# An antibody Fv against a Pseudomonas NIPSNAP domain-containing protein

The surface covered by this antibody Fv ran across helices and neighbouring strands of its target, a NIPSNAP domain-containing protein from Pseudomonas. It mixed aliphatic and aromatic side chains with charges of both signs.

Target sequence: MITCHVRYVIDPYQLTEFEAYAKAWLDIVERLGGTHHGYFLPSEGASNIAYCLFSFPSLADYESYRHIALTDPQSTALVESLVQKKFIVSYERSFLRPLLP

Starting Fv: VH: QVQLQQSGPRLVRPSQTLSLTCAISGDSISKPVDSWSWIRQSPSRGLEWLGRTYPKHPSGNDYAVSVKSRITVNPDTSRNQFTLQLNSVTPEDTALYYCARIGLFSVGGIVRAFEYWGQGTLVTVSS VL: QSALTQPASVSGSPGQSITISCTGTSSDPGLNQEVNWYQQHPDKAPKVLLYEDFLRPSGVSSRFSGSKSGNTASLTISGLQAEDQADYHCSSLADGSEDVFGGGTKLTVL

Modelled complex:
Amino acid sequence: MITCHVRYVIDPYQLTEFEAYAKAWLDIVERLGGTHHGYFLPSEGASNIAYCLFSFPSLADYESYRHIALTDPQSTALVESLVQKKFIVSYERSFLRPLLP
Amino acid sequence: QVQLQQSGPRLVRPSQTLSLTCAISGDSISKPVDSWSWIRQSPSRGLEWLGRTYPKHPSGNDYAVSVKSRITVNPDTSRNQFTLQLNSVTPEDTALYYCARIGLFSVGGIVRAFEYWGQGTLVTVSS
Amino acid sequence: QSALTQPASVSGSPGQSITISCTGTSSDPGLNQEVNWYQQHPDKAPKVLLYEDFLRPSGVSSRFSGSKSGNTASLTISGLQAEDQADYHCSSLADGSEDVFGGGTKLTVL
């Protein structure tokens, strides 16, 4: 089991656009074989920082997911909207070993 | 099967515009998740990314800060090609120029490396 | 003056392992985003060896491996062979979607 953690820096004028993008990825990751643990959007504190966590059984399964997403119409439509609007300023991606009960 | 074939002049005079063309065979330039880049290489500076186009959404093109004021990358989807225009060249723009395909960059989405490269075009800028 | 720092050269003997480093700045590019590695033989275009820090494309030998810790990425070549003699480049994405390459490392196989 491997967990991908992402910290996003979001354009503060495009938080609504990021939320729609994130909500679509919840369904897509699950459909393509991952387990999505959710997006964590700004509430108190920094107004444009968000996080997400999602898991795959292995890095090999993550790699397979990446290849399938290249041709998935829903994934490619989301990437097009990001290219046009650029609501993500930057991100940090880490792969973590989960420690669960 | 995907090939990137470059063309354009090999000698350009200072202050003129450097123009190169990259023609794609074996695939379409219009795929929504692909972007197409120009990269140059010189002995003193190594590899240097210049810019990329997203053919379906060229208003989202990205350019290196160092050349942003002088560069344009244009897709031509009807001819399945894209071009580099670099204005007001100096001898420091002398380099081996490559075109390349990369997958669209995205956090949580699709990320690819520069997987297909053109053959390279050595462009000399001198009087 | 690349924002990604690589050693200018490294050398090794056949059968040995070598490591090539790629170090970002303290901020941007700090290697927060994916690092790719390219191999370039003389008079040839670069060829991708690794992407997303450690993933290998189909056809790339398992002798090539990648890792990243803090602001430093590493390419390791095990079982060094004569044909591994080439230039090696790292790249990463900086803020504002700018691709940045390292200065390159010449590997000599003795």
């Amino acid at each position: 089991m491997i967990t991908c953690h992402v910290r996003y820096v979001i354009d503060p004028y495009q938080l609504t656009e990021f939320e729609a993008y994130a909500k679509a990825w919840l369904d897509i990751v699950e459909r393509l074989g991952g387990t999505h643990h959710g997006y964590f959007l700004p509430s108190e504190g920094a107004s444009n920082i968000a996080y997400c966590l999602f898991s795959f059984p292995s890095l090999a399964d993550y790699e397979s997911y990446r290849h399938i997403a290249l041709t998935d119409p829903q994934s490619t439509a989301l990437v097009e909207s990001l290219v046009q609007k650029k609501f993500i300023v930057s991100y940090e991606r880490s792969f973590l070993r989960p420690l669960l009960p | 099967q995907v090939q990137l074939q470059q063309s354009g002049p090999r000698l350009v005079r200072p202050s003129q515009t450097l123009s190169l063309t990259c023609a794609i065979s074996g695939d379409s330039i219009s795929k929504p998740v692909d972007s197409w880049s120009w990269i140059r290489q010189s002995p003193s500076r190594g590899l240097e990314w210049l810019g990329r186009t997203y053919p379906k959404h060229p208003s989202g093109n990205d350019y290196a800060v160092s050349v942003k004021s002088r560069i344009t990358v244009n897709p031509d989807t009807s001819r399945n090609q894209f071009t580099l225009q670099l204005n007001s060249v100096t001898p420091e723009d002398t380099a081996l120029y490559y075109c390349a395909r990369i997958g669209l960059f995205s956090v949580g989405g699709i990320v690819r490396a520069f997987e297909y490269w053109g053959q390279g075009t050595l462009v000399t800028v001198s009087s | 003056q690349s924002a990604l720092t690589q050693p200018a050269s490294v050398s090794g003997s056949p059968g040995q392992s070598i490591t090539i480093s790629c170090t970002g700045t303290s901020s941007d590019p700090g290697l927060n985003q994916e690092v790719n590695w390219y191999q370039q033989h003389p008079d040839k275009a670069p060829k991708v060896l690794l992407y997303e820090d450690f993933l290998r494309p189909s056809g790339v030998s398992s002798r090539f491996s990648g890792s990243k810790s803090g602001n430093t990425a590493s390419l390791t070549i095990s079982g060094l062979q004569a044909e591994d003699q080439a230039d090696y480049h790292c790249s990463s994405l900086a803020d504002g979607s700018e691709d940045v390459f390292g200065g390159g490392t010449k590997l000599t196989v003795l």

Numbering is sequential along each chain, and residues without a heavy-chain or light-chain label belong to the target. At the start, the heavy chain lay mainly along the stretch from Thr76 to Lys86, while the light chain covered the strand around Arg93 and the helix around Arg66.

All structures and outcomes here were computed from a structural model, so they are plausible predictions that no measurement has confirmed. A script chose the swaps, and each variant was made from and compared with the parent sequence, the best design at that point.

## Variant 1

Heavy-chain P32L/light-chain F54V was inferior by the score. Heavy-chain Leu32 rested against Glu80 as the proline had. Light-chain Phe54, however, had spanned Leu59 and Phe95, and valine reached only Leu59. Poorer coverage of this hydrophobic pair may have been the cost, although light-chain Tyr51 also lost its hydrogen bond to His67.

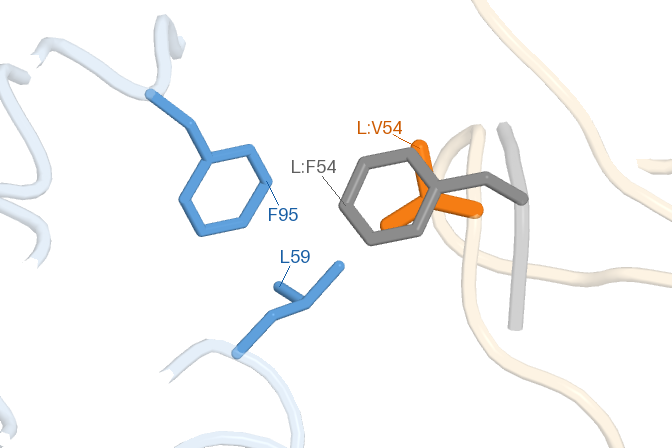
Light-chain F54V beside Leu59 and Phe95, with the old side chain gray, the new one orange and target residues blue. Throughout, dashed lines are the polar contacts of just the one model drawn; the text counts only contacts that most of the models share.

## Variant 2

Heavy-chain S106A/light-chain D95I left predicted affinity about the same. Heavy-chain Ser106 had only grazed Tyr21 and Arg93, and alanine similarly grazed Tyr21 and Leu82. The light-chain swap removed a faint contact with Ser90. Light-chain Tyr51 again lost its bond to His67, which suggested that this bond mattered little.

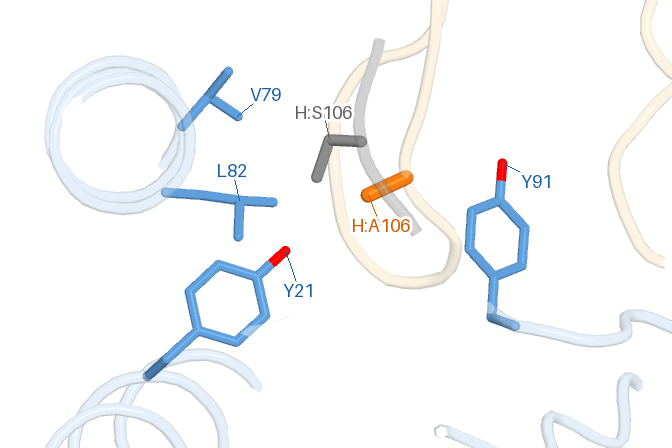
Heavy-chain S106A near Tyr21, Val79, Leu82 and Tyr91.

## Variant 3

Heavy-chain S106Y/light-chain Q33F was expected to reduce affinity. The tyrosine settled against Tyr21, Val79 and Leu82, and the phenylalanine added Ser90 to the glutamine's contact with Tyr91. Meanwhile, light-chain Asn32 left Glu92 and light-chain Leu55 left Glu63. The rings may have gained local packing at the expense of the wider fit.

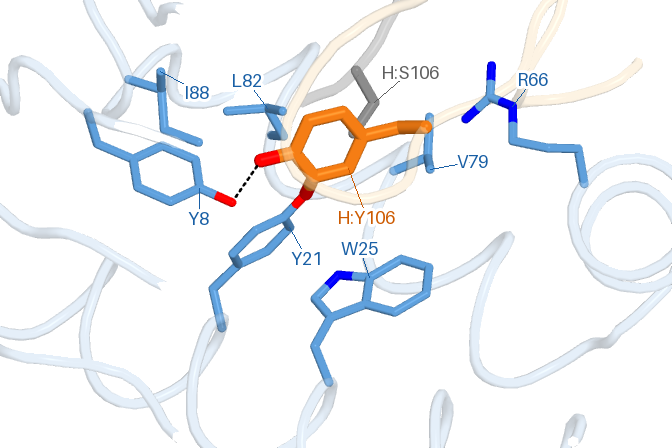
Heavy-chain S106Y among Tyr21, Trp25, Val79 and Leu82.

## Variant 4

Heavy-chain Y54L/light-chain F54M was far inferior by the score. Heavy-chain Tyr54 had covered Val83, and light-chain Phe54 had covered Leu59 and Phe95. The variant could not be placed reliably on the target, so its contacts were unknown. One or both flat rings probably supplied packing that aliphatic side chains could not reproduce.

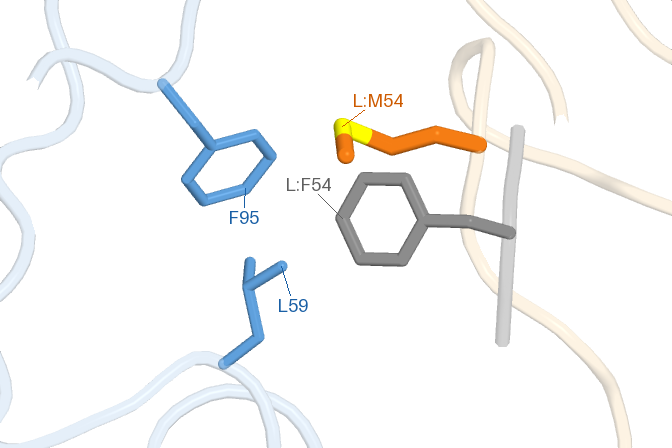
Light-chain F54M with Leu59 and Phe95.

## Variant 5

Predicted affinity fell with heavy-chain S106K/light-chain Y51N. Neither new residue held a steady contact, whereas the serine had brushed Tyr21 and Arg93 and the framework tyrosine had bonded to His67. Since that bond had seemed dispensable, likelier causes were a positive charge near Arg93 or the loss of the tyrosine ring.

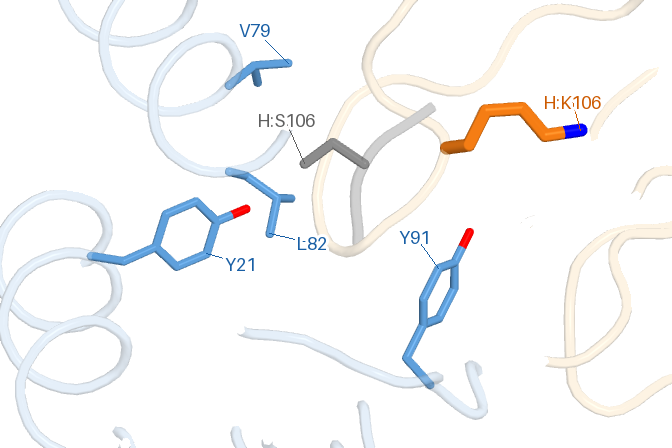
Heavy-chain S106K near Tyr21, Val79, Leu82 and Tyr91.

## Variant 6

Heavy-chain G108S/I110V was roughly level with the parent sequence. Where glycine had skimmed Tyr8 and Arg93, serine lay against Val6 and Tyr91, and the valine made glancing contacts that isoleucine had lacked. These additions in CDR-H3 brought no evident benefit, and the starting design remained the parent sequence.

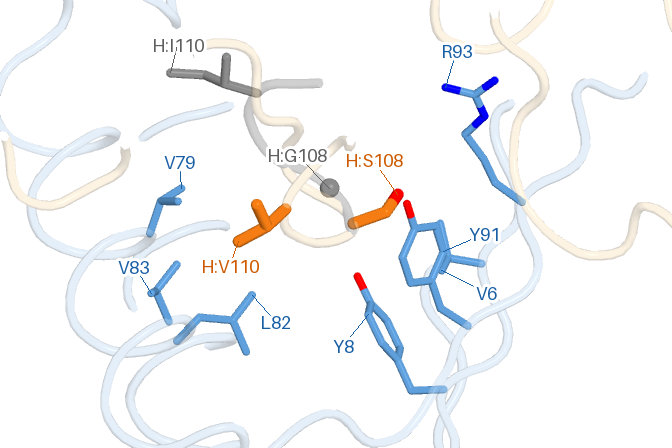
Heavy-chain G108S/I110V among Val6, Tyr8, Val79, Leu82, Val83, Tyr91 and Arg93.

## Variant 7

Heavy-chain G60S/light-chain S97N was expected to enhance affinity, and both swaps were carried forward. Heavy-chain Ser60 kept the glycine's backbone hydrogen bond to Lys86, while also nestling against Val83 and bonding to its backbone. Light-chain Asn97 merely brushed Lys86, where serine had made no steady contact. The small polar side chain near the helix end was the likelier contributor, though it was not tested alone.

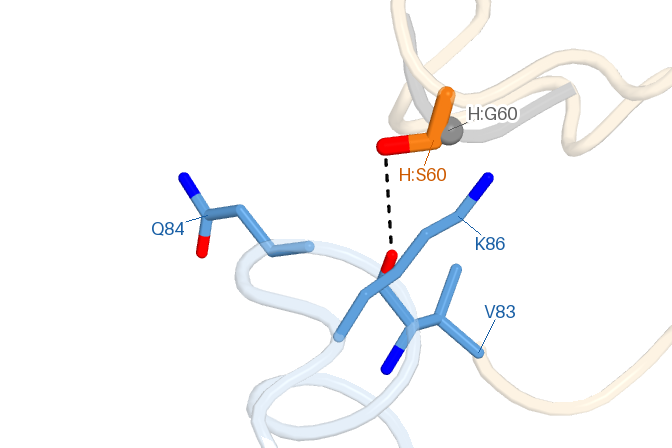
Heavy-chain G60S beside Val83, Gln84 and Lys86.

## Variant 8

Light-chain L31R/D95A made little difference to the score. Neither leucine nor arginine at light-chain position 31 engaged the target, and alanine gave up only the aspartate's slight touch on Ser90. Both positions appeared peripheral enough here to tolerate a change of charge.

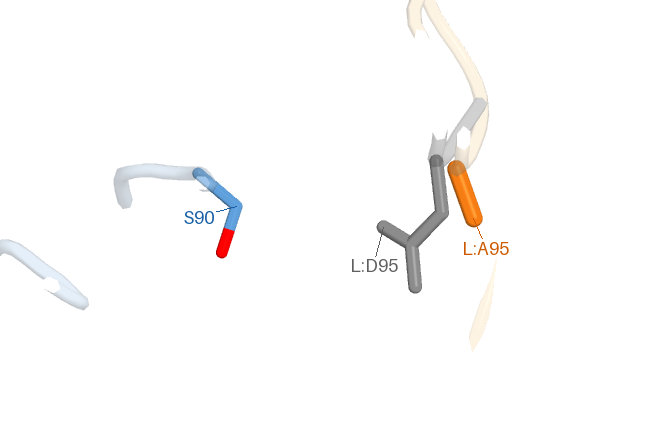
Light-chain D95A beside Ser90.

## Variant 9

Heavy-chain P32N/light-chain E52F proved inferior by the score. Light-chain Glu52 had formed salt bridges with Arg66 and Arg93. Phenylalanine lay against Tyr62, Arg93 and Phe95 but could not balance the arginines' charge, and the bridge from light-chain Asp53 to Arg93 also disappeared. Lost charge pairing was a plausible cause, although the heavy-chain swap also gave up contact with Glu80.

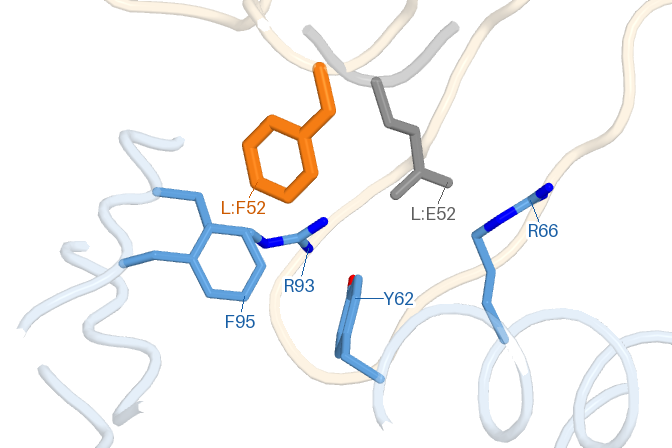
Light-chain E52F among Tyr62, Arg66, Arg93 and Phe95.

## Variant 10

With heavy-chain G108Y/light-chain N32Q, expected affinity hardly moved. Tyrosine replaced the glycine's faint contacts with packing against Val6, Tyr8, Tyr91 and Arg93, and the Fv shifted on the target. Light-chain Gln32 lost the asparagine's contact with Glu92, and heavy-chain Ser60 let go of Val83. Gains and losses apparently cancelled.

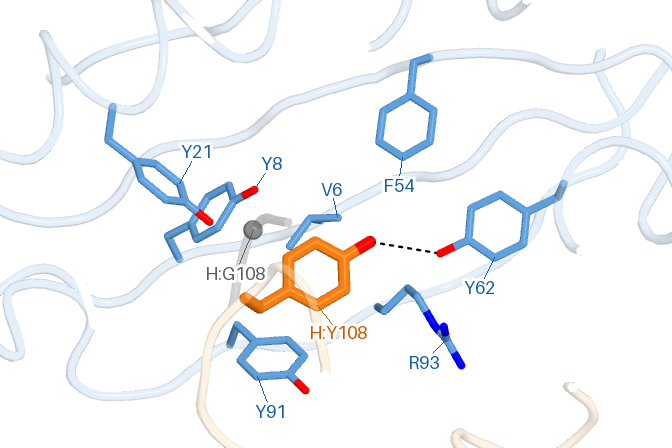
Heavy-chain G108Y near Val6, Tyr8, Tyr91 and Arg93, with the old binder laid onto the new pose.

## Variant 11

Heavy-chain S106F/light-chain E52Y was expected to reduce affinity. The phenylalanine, like the serine before it, made only marginal contacts. Light-chain Tyr52 leaned on Tyr62 but lacked the glutamate's bridges to Arg66 and Arg93, and light-chain Asp53 again lost Arg93. New backbone hydrogen bonds from CDR-H3 to Tyr8 and Tyr91 seemed unable to replace that charge pairing.

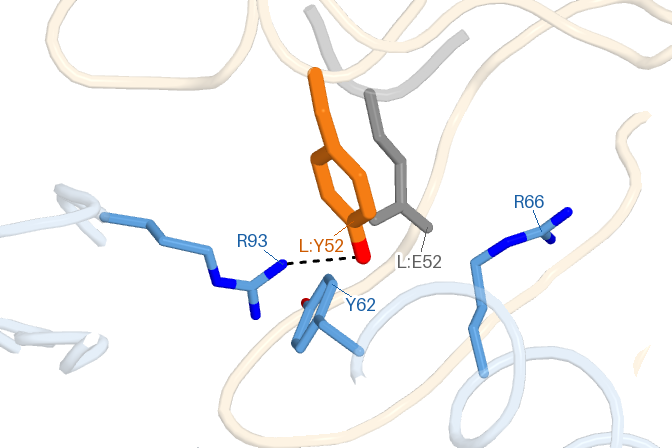
Light-chain E52Y beside Tyr62, Arg66 and Arg93.

## Variant 12

Heavy-chain V33T/V107D scored about the same as the parent sequence. Threonine kept contact with Thr76 but not Val79. Heavy-chain Asp107 exchanged the valine's packing against Tyr8 and Tyr91 for contacts including a hydrogen bond to Tyr65 and salt bridges to Arg66 and Arg93. Light-chain Glu52 and light-chain Asp53 both lost Arg93, so the new acid seemed largely to take over an existing role.

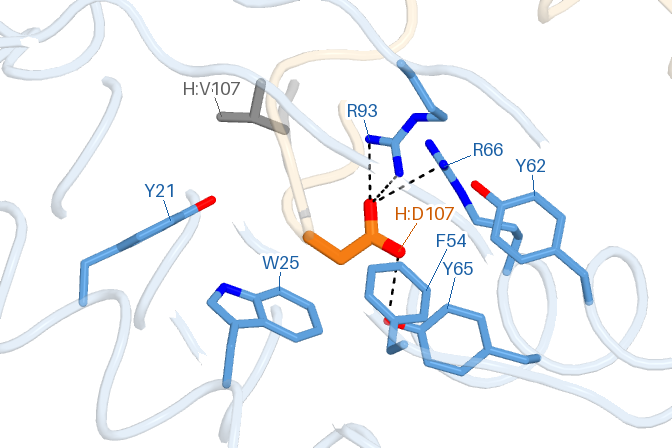
Heavy-chain V107D near Trp25, Tyr65, Arg66 and Arg93, with the old binder superimposed on the new pose.

## Variant 13

No clear change in predicted affinity followed heavy-chain P32E/I110Y. Glutamate lost the proline's contact with Glu80, and tyrosine traded the isoleucine's packing against Val79 for a light touch on Arg66. Heavy-chain Val33 moved from Thr76 and Val79 to Glu80 and Val83, perhaps compensating further along the helix.

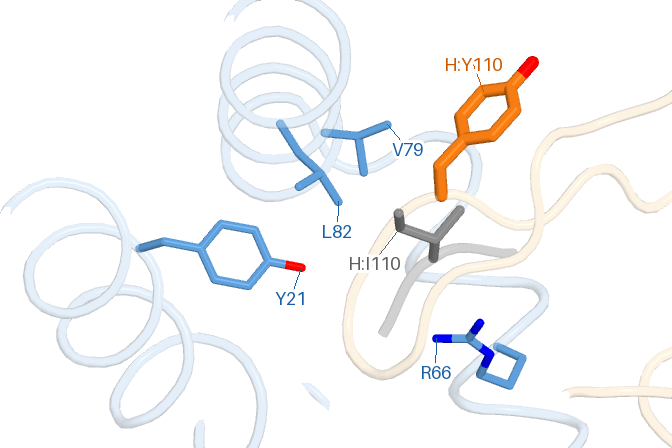
Heavy-chain I110Y near Tyr21, Arg66, Val79 and Leu82.

## Variant 14

By the score, heavy-chain S60M/light-chain D53S was inferior. Methionine reached Gln84 and Lys86 and kept the backbone bond to Lys86, but lost the serine's hold on Val83. Light-chain Ser53 could not replace the aspartate's salt bridge to Arg93, and light-chain Glu34 lost its hydrogen bond to Tyr91. Either set of polar losses could have been responsible.

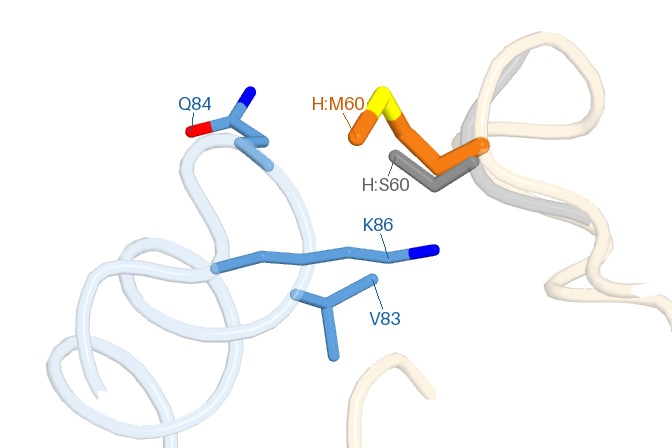
Heavy-chain S60M beside Val83, Gln84 and Lys86.

## Variant 15

Heavy-chain P32V/light-chain E34D was superior by the score and became the parent sequence. Valine touched Thr76 as well as the proline's partner Glu80, spanning a helical turn. The shorter light-chain Asp34 no longer lay against Arg93, but kept both the salt bridge to it and the hydrogen bond to Tyr91. Broader helix packing or a less flexible acid may have helped, despite light-chain Asp53 losing its bridge to Arg93.

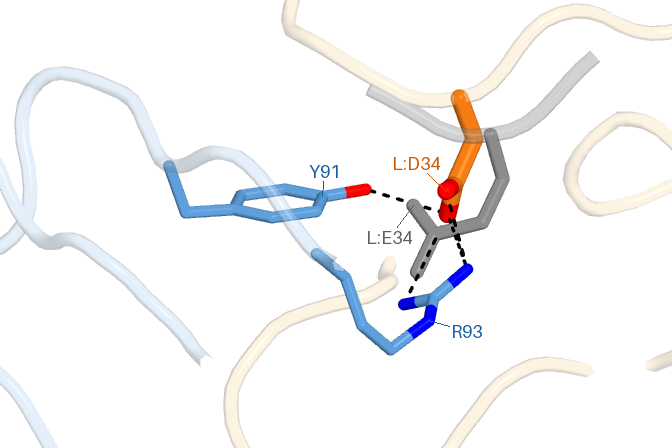
Light-chain E34D beside Tyr91 and Arg93.

## Variant 16

Heavy-chain H57L/light-chain N32Y was expected to reduce affinity sharply. Heavy-chain His57 had hydrogen-bonded to Glu80 and Gln84, whereas leucine could only rest against Glu80 and Val83. Nearby, heavy-chain Val32 lost Thr76 and heavy-chain Ser60 lost its bond to Val83. Light-chain Tyr32 preserved the contact with Glu92, which made the disrupted polar network on the helix the likelier explanation.

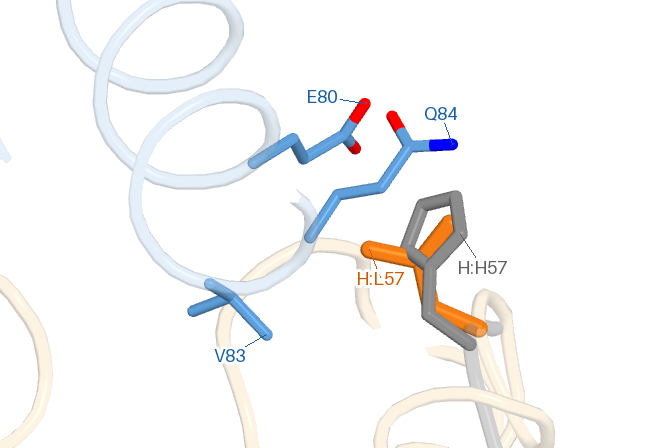
Heavy-chain H57L beside Glu80, Val83 and Gln84.

## Variant 17

Heavy-chain V107I/light-chain N97W was expected to enhance affinity, and both swaps were retained. Where asparagine had only skimmed Lys86, tryptophan lay against Leu82 and Lys86 and hydrogen-bonded to the Ile88 backbone. Light-chain Asp95 also gained contact with Val89. The isoleucine lost the valine's contacts with Tyr21 and Tyr91 and just grazed Tyr8, so the benefit more probably came from the indole, which offers both a broad face and a hydrogen-bond donor.

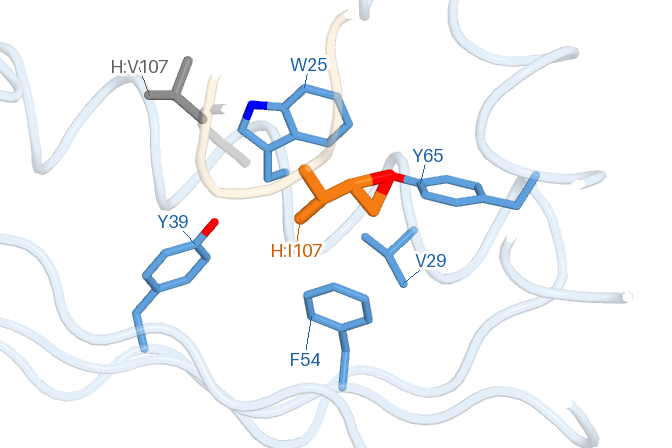
Heavy-chain V107I with Trp25, Val29, Tyr39 and Tyr65, the old binder overlaid on the new pose.

## Variant 18

Light-chain Q33S/W97G was inferior by the score. Glycine lost all of the tryptophan's contacts, and light-chain Asp95 left Val89. Light-chain Gln33 had lain along Ser90 and Tyr91 and bonded to the latter's backbone, whereas serine scarcely reached Tyr91. Both replacements seemed too short for their sites, though their effects could not be separated.

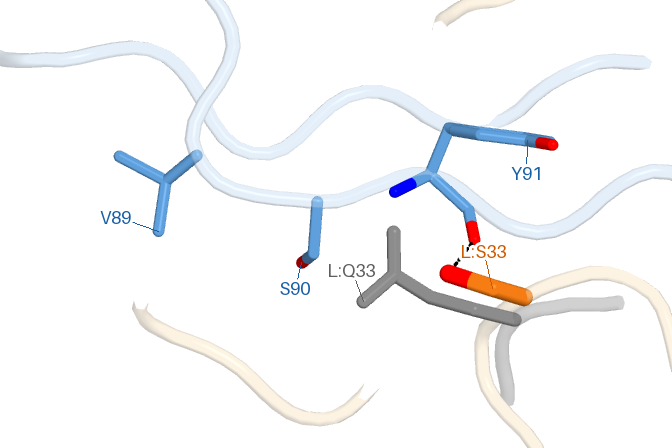
Light-chain Q33S beside Val89, Ser90 and Tyr91.

## The final design and the target's preferences

Variant 17 was the best overall, far superior to the start by the score and with a confidently predicted interface. It carried heavy-chain P32V/G60S/V107I and light-chain E34D/S97W.

Final Fv: VH: QVQLQQSGPRLVRPSQTLSLTCAISGDSISKVVDSWSWIRQSPSRGLEWLGRTYPKHPSSNDYAVSVKSRITVNPDTSRNQFTLQLNSVTPEDTALYYCARIGLFSIGGIVRAFEYWGQGTLVTVSS VL: QSALTQPASVSGSPGQSITISCTGTSSDPGLNQDVNWYQQHPDKAPKVLLYEDFLRPSGVSSRFSGSKSGNTASLTISGLQAEDQADYHCSSLADGWEDVFGGGTKLTVL

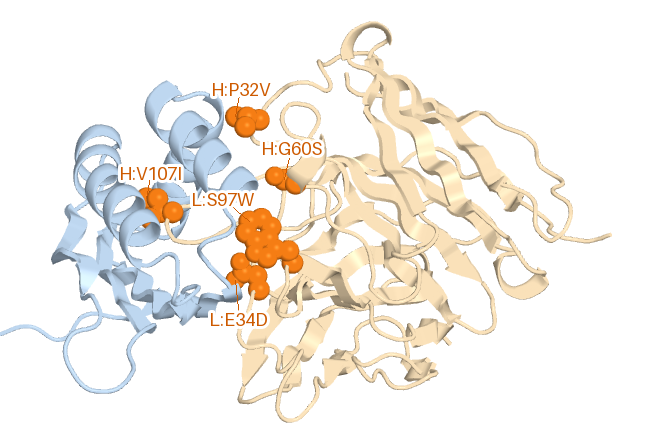
The final complex, with the target pale blue, the binder pale orange and side chains that differ from the start as orange spheres.

Because swaps came in pairs, individual preferences remained inferences. Around Arg66 and Arg93, the predictions favored acids, with light-chain Glu52 bridging both and light-chain Asp34 engaging Arg93 and Tyr91. Heavy-chain Asp62 likewise paired with Lys86.

Along the helix from Thr76 to Gln84, they favored compact hydrophobic residues at heavy-chain positions 32 and 33, and hydrogen bonding from heavy-chain His57 and heavy-chain Ser60. Aromatic rings suited the nonpolar patches: heavy-chain Tyr54 on Val83, light-chain Phe54 on Leu59 and Phe95, and light-chain Trp97 on Leu82 and the adjoining loop. Light-chain Gln33 supplied the reach to bond to the strand backbone.

The predictions disfavored variants that replaced those rings with aliphatic residues or glycine, put an aromatic at light-chain position 52, made heavy-chain position 57 or 60 nonpolar, or placed a large residue at heavy-chain position 106. Extra CDR-H3 contacts brought no predicted advantage in variants that lost established contacts elsewhere.